A serine at the start of a helix, in the Asp-Ser-Leu motif where acyl carrier proteins typically bear their phosphopantetheine arm, is the most distinctive residue of this site. The target is an acyl carrier protein from Nocardioides, and the binder is a 79-residue helical miniprotein. All structures and binding effects described here are predicted by computation, and none has been measured.

Target sequence: MQDRVEQIVREFVARVKPEAGEVAVETPLYADGVGLDSLEAAELSAVLEDEFGTDPFQGETMPETLSDIVSFYATA

Starting binder: SEKEILKEMEEALINGAENLIERIKEIKDPEIVQKLPAAVRFLKKLVKKMIETEDVKVKLKIIDVIKALLEEVIKELEQ

Computed backbone of the complex, before any changes:
């Protein structure tokens, strides 16, 4: 499951931010790192909920890195 | 106080979000209608999460994302 979560998020980032290149698990997803804007975050939220049935953006914390998203599904 | 400032920011964001959601409901352009449903759904989720969150650090992060989302949606509507 963790490998699929990473793959889906990385594929999403490659589609919307092809300039980002390699996305490390600790790299911030927003302005400090990958540079996803809020519309892209909304789309990512929808993609993840569609694929896995739950949405890490609705969890108790706000995910900020790929690692945060992976950890959400690891403990679900 | 800090809590009063946060409450004023929350009220402004709730009002702005409600107003923007109503504007989106009136749009009949299929391209715009198709792009924004994820944004509206996300906005509603973030506002609810902001209201339910008591940790100031987490709440401020949510507030920042809501502000950015409102700005991005407004830009899409005004193109």
């Amino acid at each position: 499951m963790q490998d699929r979560v990473e793959q889906i998020v990385r594929e999403f980032v490659a589609r919307v931010k092809p300039e980002a290149g390699e996305v490390a698990v600790e790299t911030p997803l927003y302005a400090d790192g990958v540079g996803l804007d809020s519309l892209e975050a909304a789309e990512l939220s929808a993609v993840l909920e569609d694929e896995f049935g739950t949405d890490p953006f609705q969890g108790e914390t706000m995910p900020e890195t790929l690692s945060d998203i992976v950890s959400f599904y690891a403990t679900a | 106080s800090e809590k009063e400032i946060l409450k004023e920011m929350e009220e402004a964001l709730i009002n702005g979000a409600e107003n923007l959601i109503e504007r989106i409901k009136e749009i009949k352009d299929p391209e715009i209608v198709q792009k924004l449903p994820a944004a509206v759904r996300f906005l509603k989720k973030l506002v609810k999460k902001m209201i339910e969150t008591e940790d100031v650090k987490v709440k401020l992060k949510i507030i920042d994302v809501i502000k950015a989302l409102l700005e991005e949606v407004i830009k899409e509507l005004e193109q």

That serine, target S38, lies between D37 and L39, facing binder helix 3. Binder helix 2 covers the target's A41, A42 and S45, the acidic E49 and D55, and the loop from F57 to M62. Each step mutates the parent sequence, meaning the best design so far, and is compared with it.

The first step, L69→G + E72→I in helix 3, underperforms in silico. In the parent sequence, L69 rests against target S38 and makes a backbone hydrogen bond to it, while E72 touches target L39 near the like-charged D37. The variant has no reliable binding pose. Glycine removes a side chain and tends to destabilize helices, but the two mutations cannot be judged separately here.

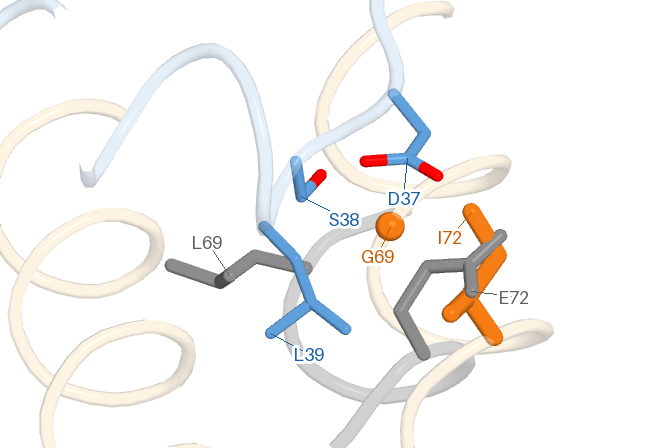
L69→G + E72→I near target D37, S38 and L39, with old side chains in gray, new ones in orange and target residues in blue. These views use one predicted model apiece and draw its polar contacts as dashes; the text counts only contacts that most of the models share.

F42→I, in helix 2, gives a predicted loss. The phenylalanine lies against target A41, A42, S45 and F57, whereas the isoleucine variant cannot be placed with confidence. Hydrophobicity alone seems insufficient: the small target side chains probably leave room that a broad ring fills better.

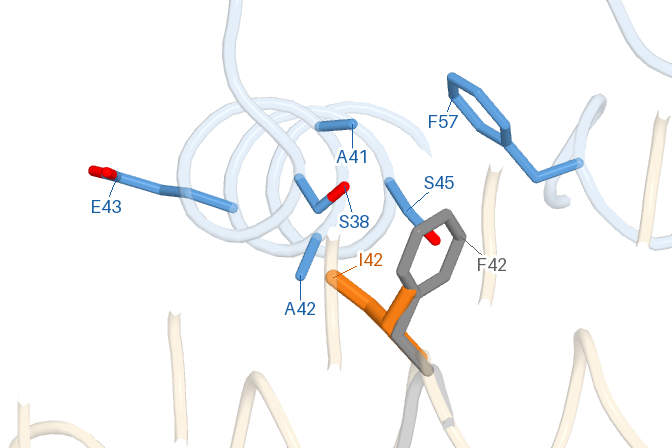
F42→I, laid onto the parent's pose, with target S38, A41, A42, E43, S45 and F57.

E72→V is predicted to be neutral. Valine keeps the contact with target L39 and removes the negative charge beside D37, so that apparent repulsion probably costs little. This tolerance hints that L69→G caused the earlier loss, although valine is not isoleucine.

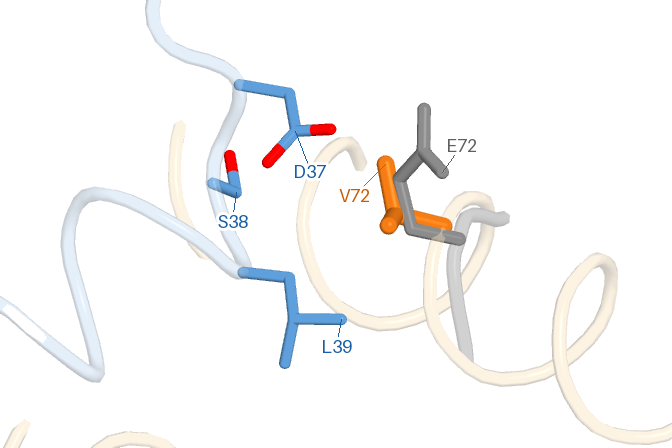
E72→V beside target D37, S38 and L39.

F42→K is expected to reduce affinity. The ring's contacts around target A42 and F57 give way to an uncertain pose. Although the target is acidic, this patch is uncharged and presumably offers little to compensate for burying a lysine.

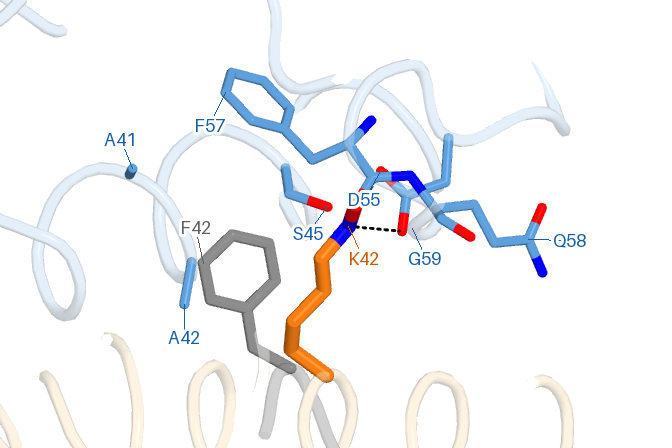
F42→K with target A41, A42, S45, D55, F57, Q58 and G59.

F42→D is predicted to be deleterious, again leaving no dependable pose. Aspartate is short and charged, a poor replacement against target A41, A42 and F57. Since isoleucine and both charges all fare worse, the likeliest common cause is loss of the aromatic ring.

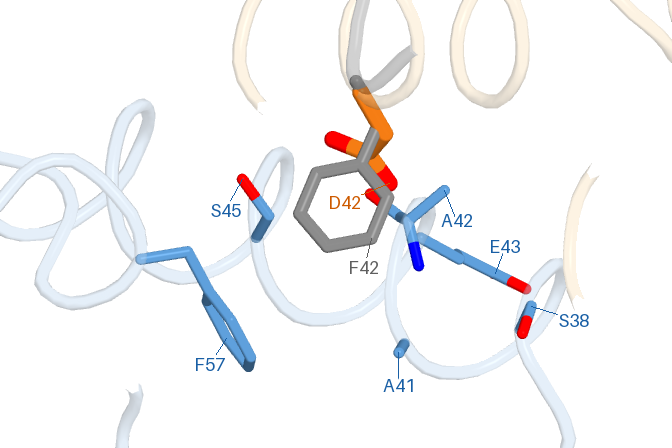
F42→D, laid onto the parent's pose, with target S38, A41, A42, E43, S45 and F57.

A38→E, in helix 2, leaves predicted affinity about the same. Alanine only grazes target A42, while the longer glutamate reaches target A46. Any benefit from that contact may be offset by bringing another acid to an acidic surface.

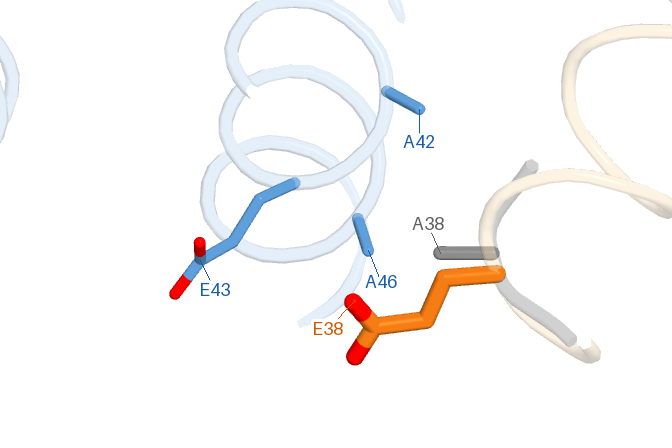
A38→E near target A42, E43 and A46.

E76→V, near the end of helix 3, outperforms in silico and enters the parent sequence. Glutamate leans on target L39, whereas valine makes only a glancing contact, so closer packing does not explain the result. Removing a negative charge near an acidic target may contribute.

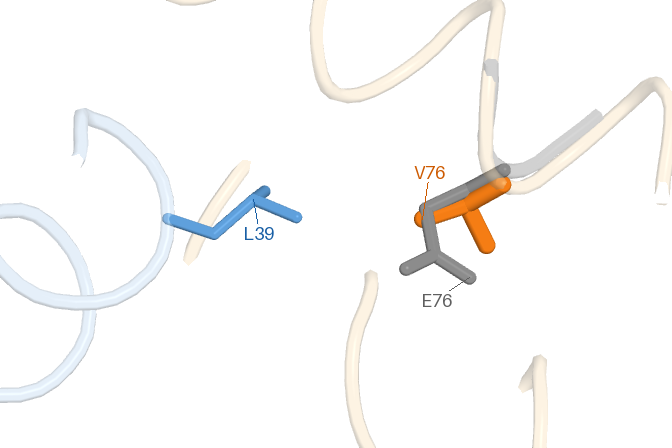
E76→V beside target L39.

K35→R, in helix 2, brings no clear predicted change and is not retained. Lysine has no persistent target contact, while arginine lies against target L39 and forms a salt bridge with E43. Binder E72 meanwhile loses its own contact with L39, which may cancel the advantage.

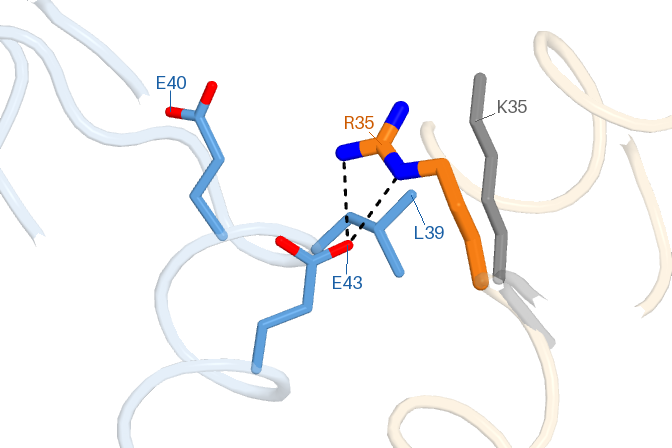
K35→R with target L39, E40 and E43.

K45→S produces a predicted loss. From helix 2, the lysine forms salt bridges with target E49 and D55 and touches Q58; with serine, the binder's placement becomes uncertain. Serine has neither the charge nor the reach to pair with those carboxylates, which probably explains the effect.

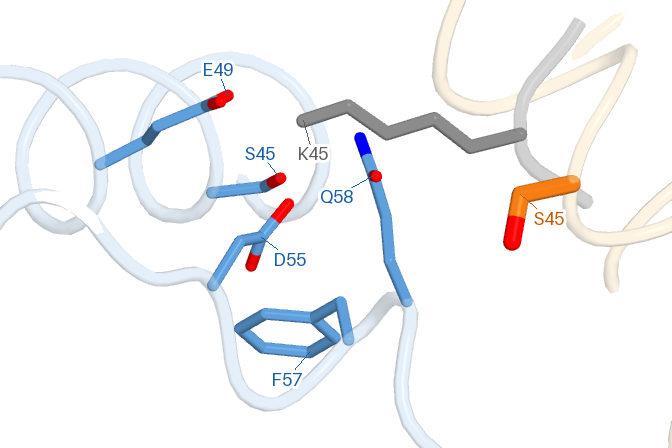
K45→S with target S45, E49, D55, F57 and Q58.

L69→D is predicted to be strongly deleterious. Leucine covers target S38 and L39 in the parent sequence, and no credible pose remains without it. Aspartate replaces this nonpolar cover with a charge near target D37. Together with the glycine-containing variant, this suggests that position 69 needs hydrophobic bulk.

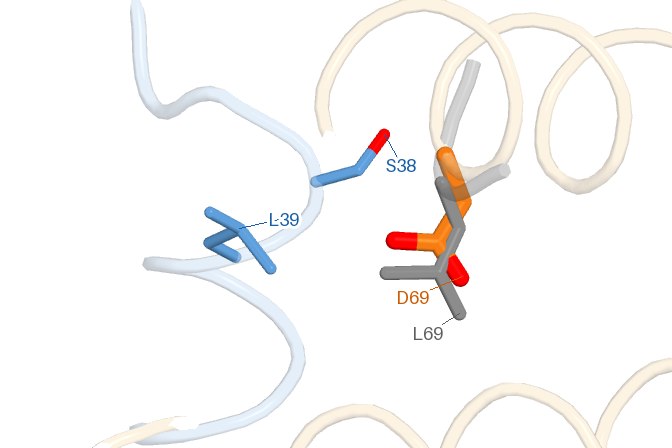
L69→D against target S38 and L39.

L46→K, in helix 2, is expected to enhance affinity and is carried forward. Leucine only brushes target Q58 and M62, whereas lysine hydrogen-bonds to the backbone of target F57 and G59. Exposed loop carbonyls are natural partners for an amino group, which may account for the gain. Neighboring contacts also shift: binder F42 exchanges target A41 for M62, and binder V58 meets target E60. Binder K49 now rests on target G59 but gives up its hydrogen bond to F57, and binder K45 leaves target Q58.

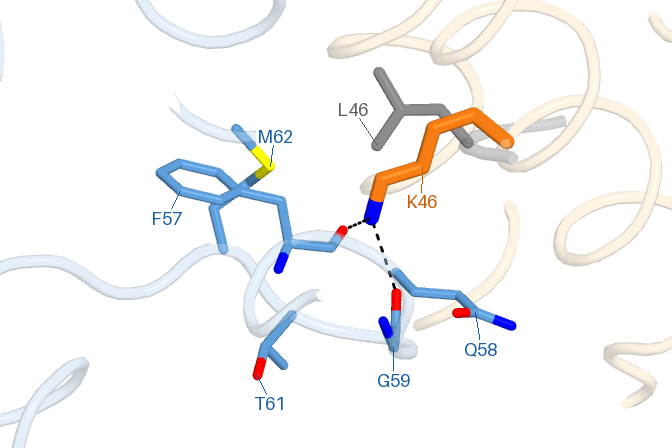
L46→K along target F57, Q58, G59, T61 and M62.

E72→Q performs much like the parent sequence in silico. Glutamate touches target D37 and L39, while glutamine touches D37 and S38, and binder K45 regains target Q58. As with valine, removing the like charge brings no evident benefit, and E72 stays.

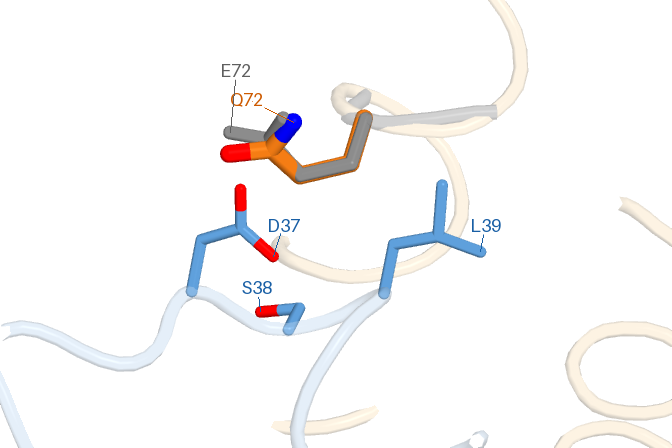
E72→Q near target D37, S38 and L39.

R41→S, in helix 2, is expected to reduce affinity. Arginine extends over target A46 to form salt bridges with E49 and D50, whereas serine makes no lasting contact. Binder K45 picks up target Q58, but binder L69 and E72 lose target L39 and D37, respectively. The long cation thus appears both to pair with the acids and to steady the wider interface.

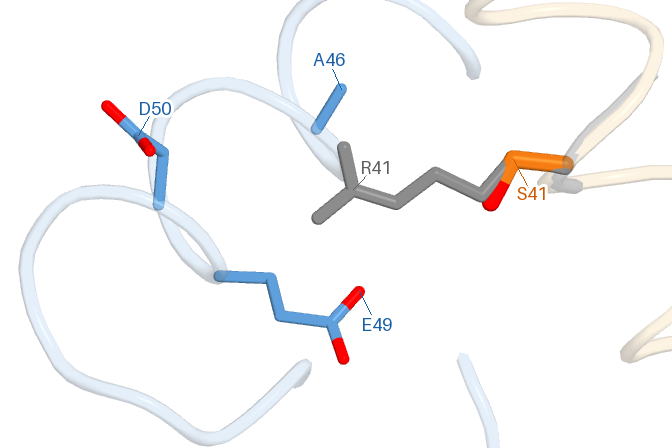
R41→S facing target A46, E49 and D50.

K35→R, now in a parent sequence containing K46, gives a predicted gain and is adopted. Lysine just reaches target E43, while arginine again forms a salt bridge with it and lies along L39. The new contacts match those of the earlier neutral step, but this time none is lost elsewhere. That may explain the difference, and it suggests that a mutation's value depends on its background.

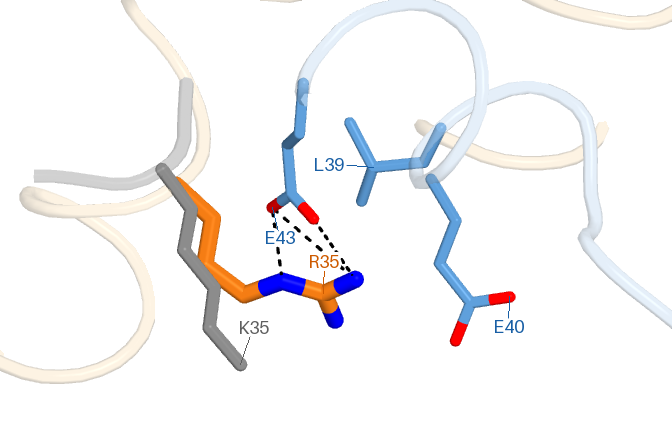
K35→R with target L39, E40 and E43.

P37→K + K49→R, both in helix 2, is predicted to be beneficial, and both mutations are kept. Binder position 37 has no stable target contact before or after. At position 49, lysine touches target G59, whereas arginine also reaches E60 and hydrogen-bonds to the Q58 backbone. Binder T53, in the following loop, gains a hydrogen bond to target E60. These contacts point to arginine, but replacing proline could also favor the helix and adds positive charge, so neither mutation can be credited alone.

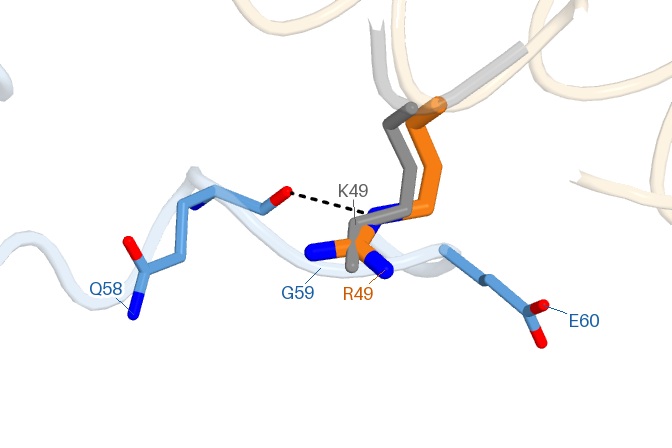
K49→R beside target Q58, G59 and E60.

E72→Q is predicted to be neutral in this background too, and is set aside. Glutamine turns the like-charge contact with target D37 into a hydrogen bond and also touches L39. The chemistry looks more favorable, but these contacts may be too peripheral to matter.

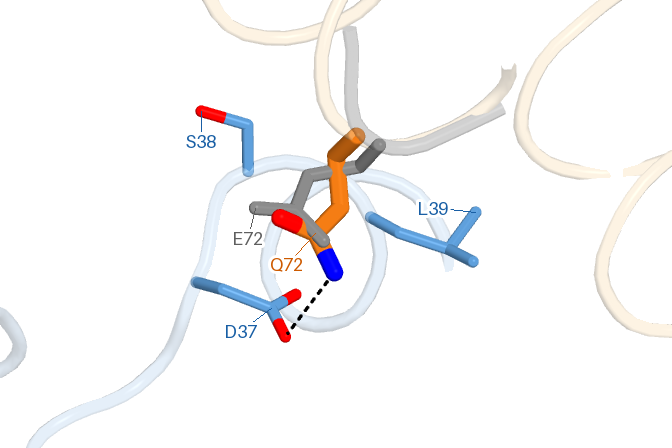
E72→Q with target D37, S38 and L39.

The best design overall carries K35→R + P37→K + L46→K + K49→R + E76→V. It far outperforms the starting binder in silico, and its interface is predicted with confidence.

Final binder: SEKEILKEMEEALINGAENLIERIKEIKDPEIVQRLKAAVRFLKKKVKRMIETEDVKVKLKIIDVIKALLEEVIKVLEQ

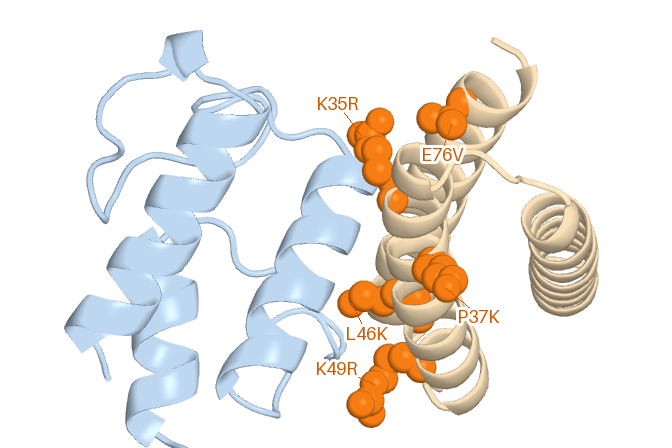
The final complex, with the target in pale blue, the binder in pale orange and side chains that differ from the start as orange spheres.

For this target, the predictions favor hydrophobic anchors surrounded by long, positively charged side chains. The anchors are an aromatic ring at binder position 42, against target A42, S45, F57 and M62, and a leucine at position 69, over target S38 and L39. Among the cations, binder R41 pairs with target E49 and D50, binder K45 with target E49 and D55, and, in the later background, binder R35 with target E43. The target loop from F57 to E60 suits hydrogen-bond donors that reach its backbone: lysine at binder position 46 and probably arginine at 49, tested only alongside K37. Valine is preferred to glutamate at binder position 76, while position 72 tolerates glutamate, valine or glutamine, and position 38 alanine or glutamate. The changes to avoid, according to the predictions, are replacing the F42 ring with a branched or charged side chain, shortening R41 or K45 to serine, and above all placing aspartate at position 69.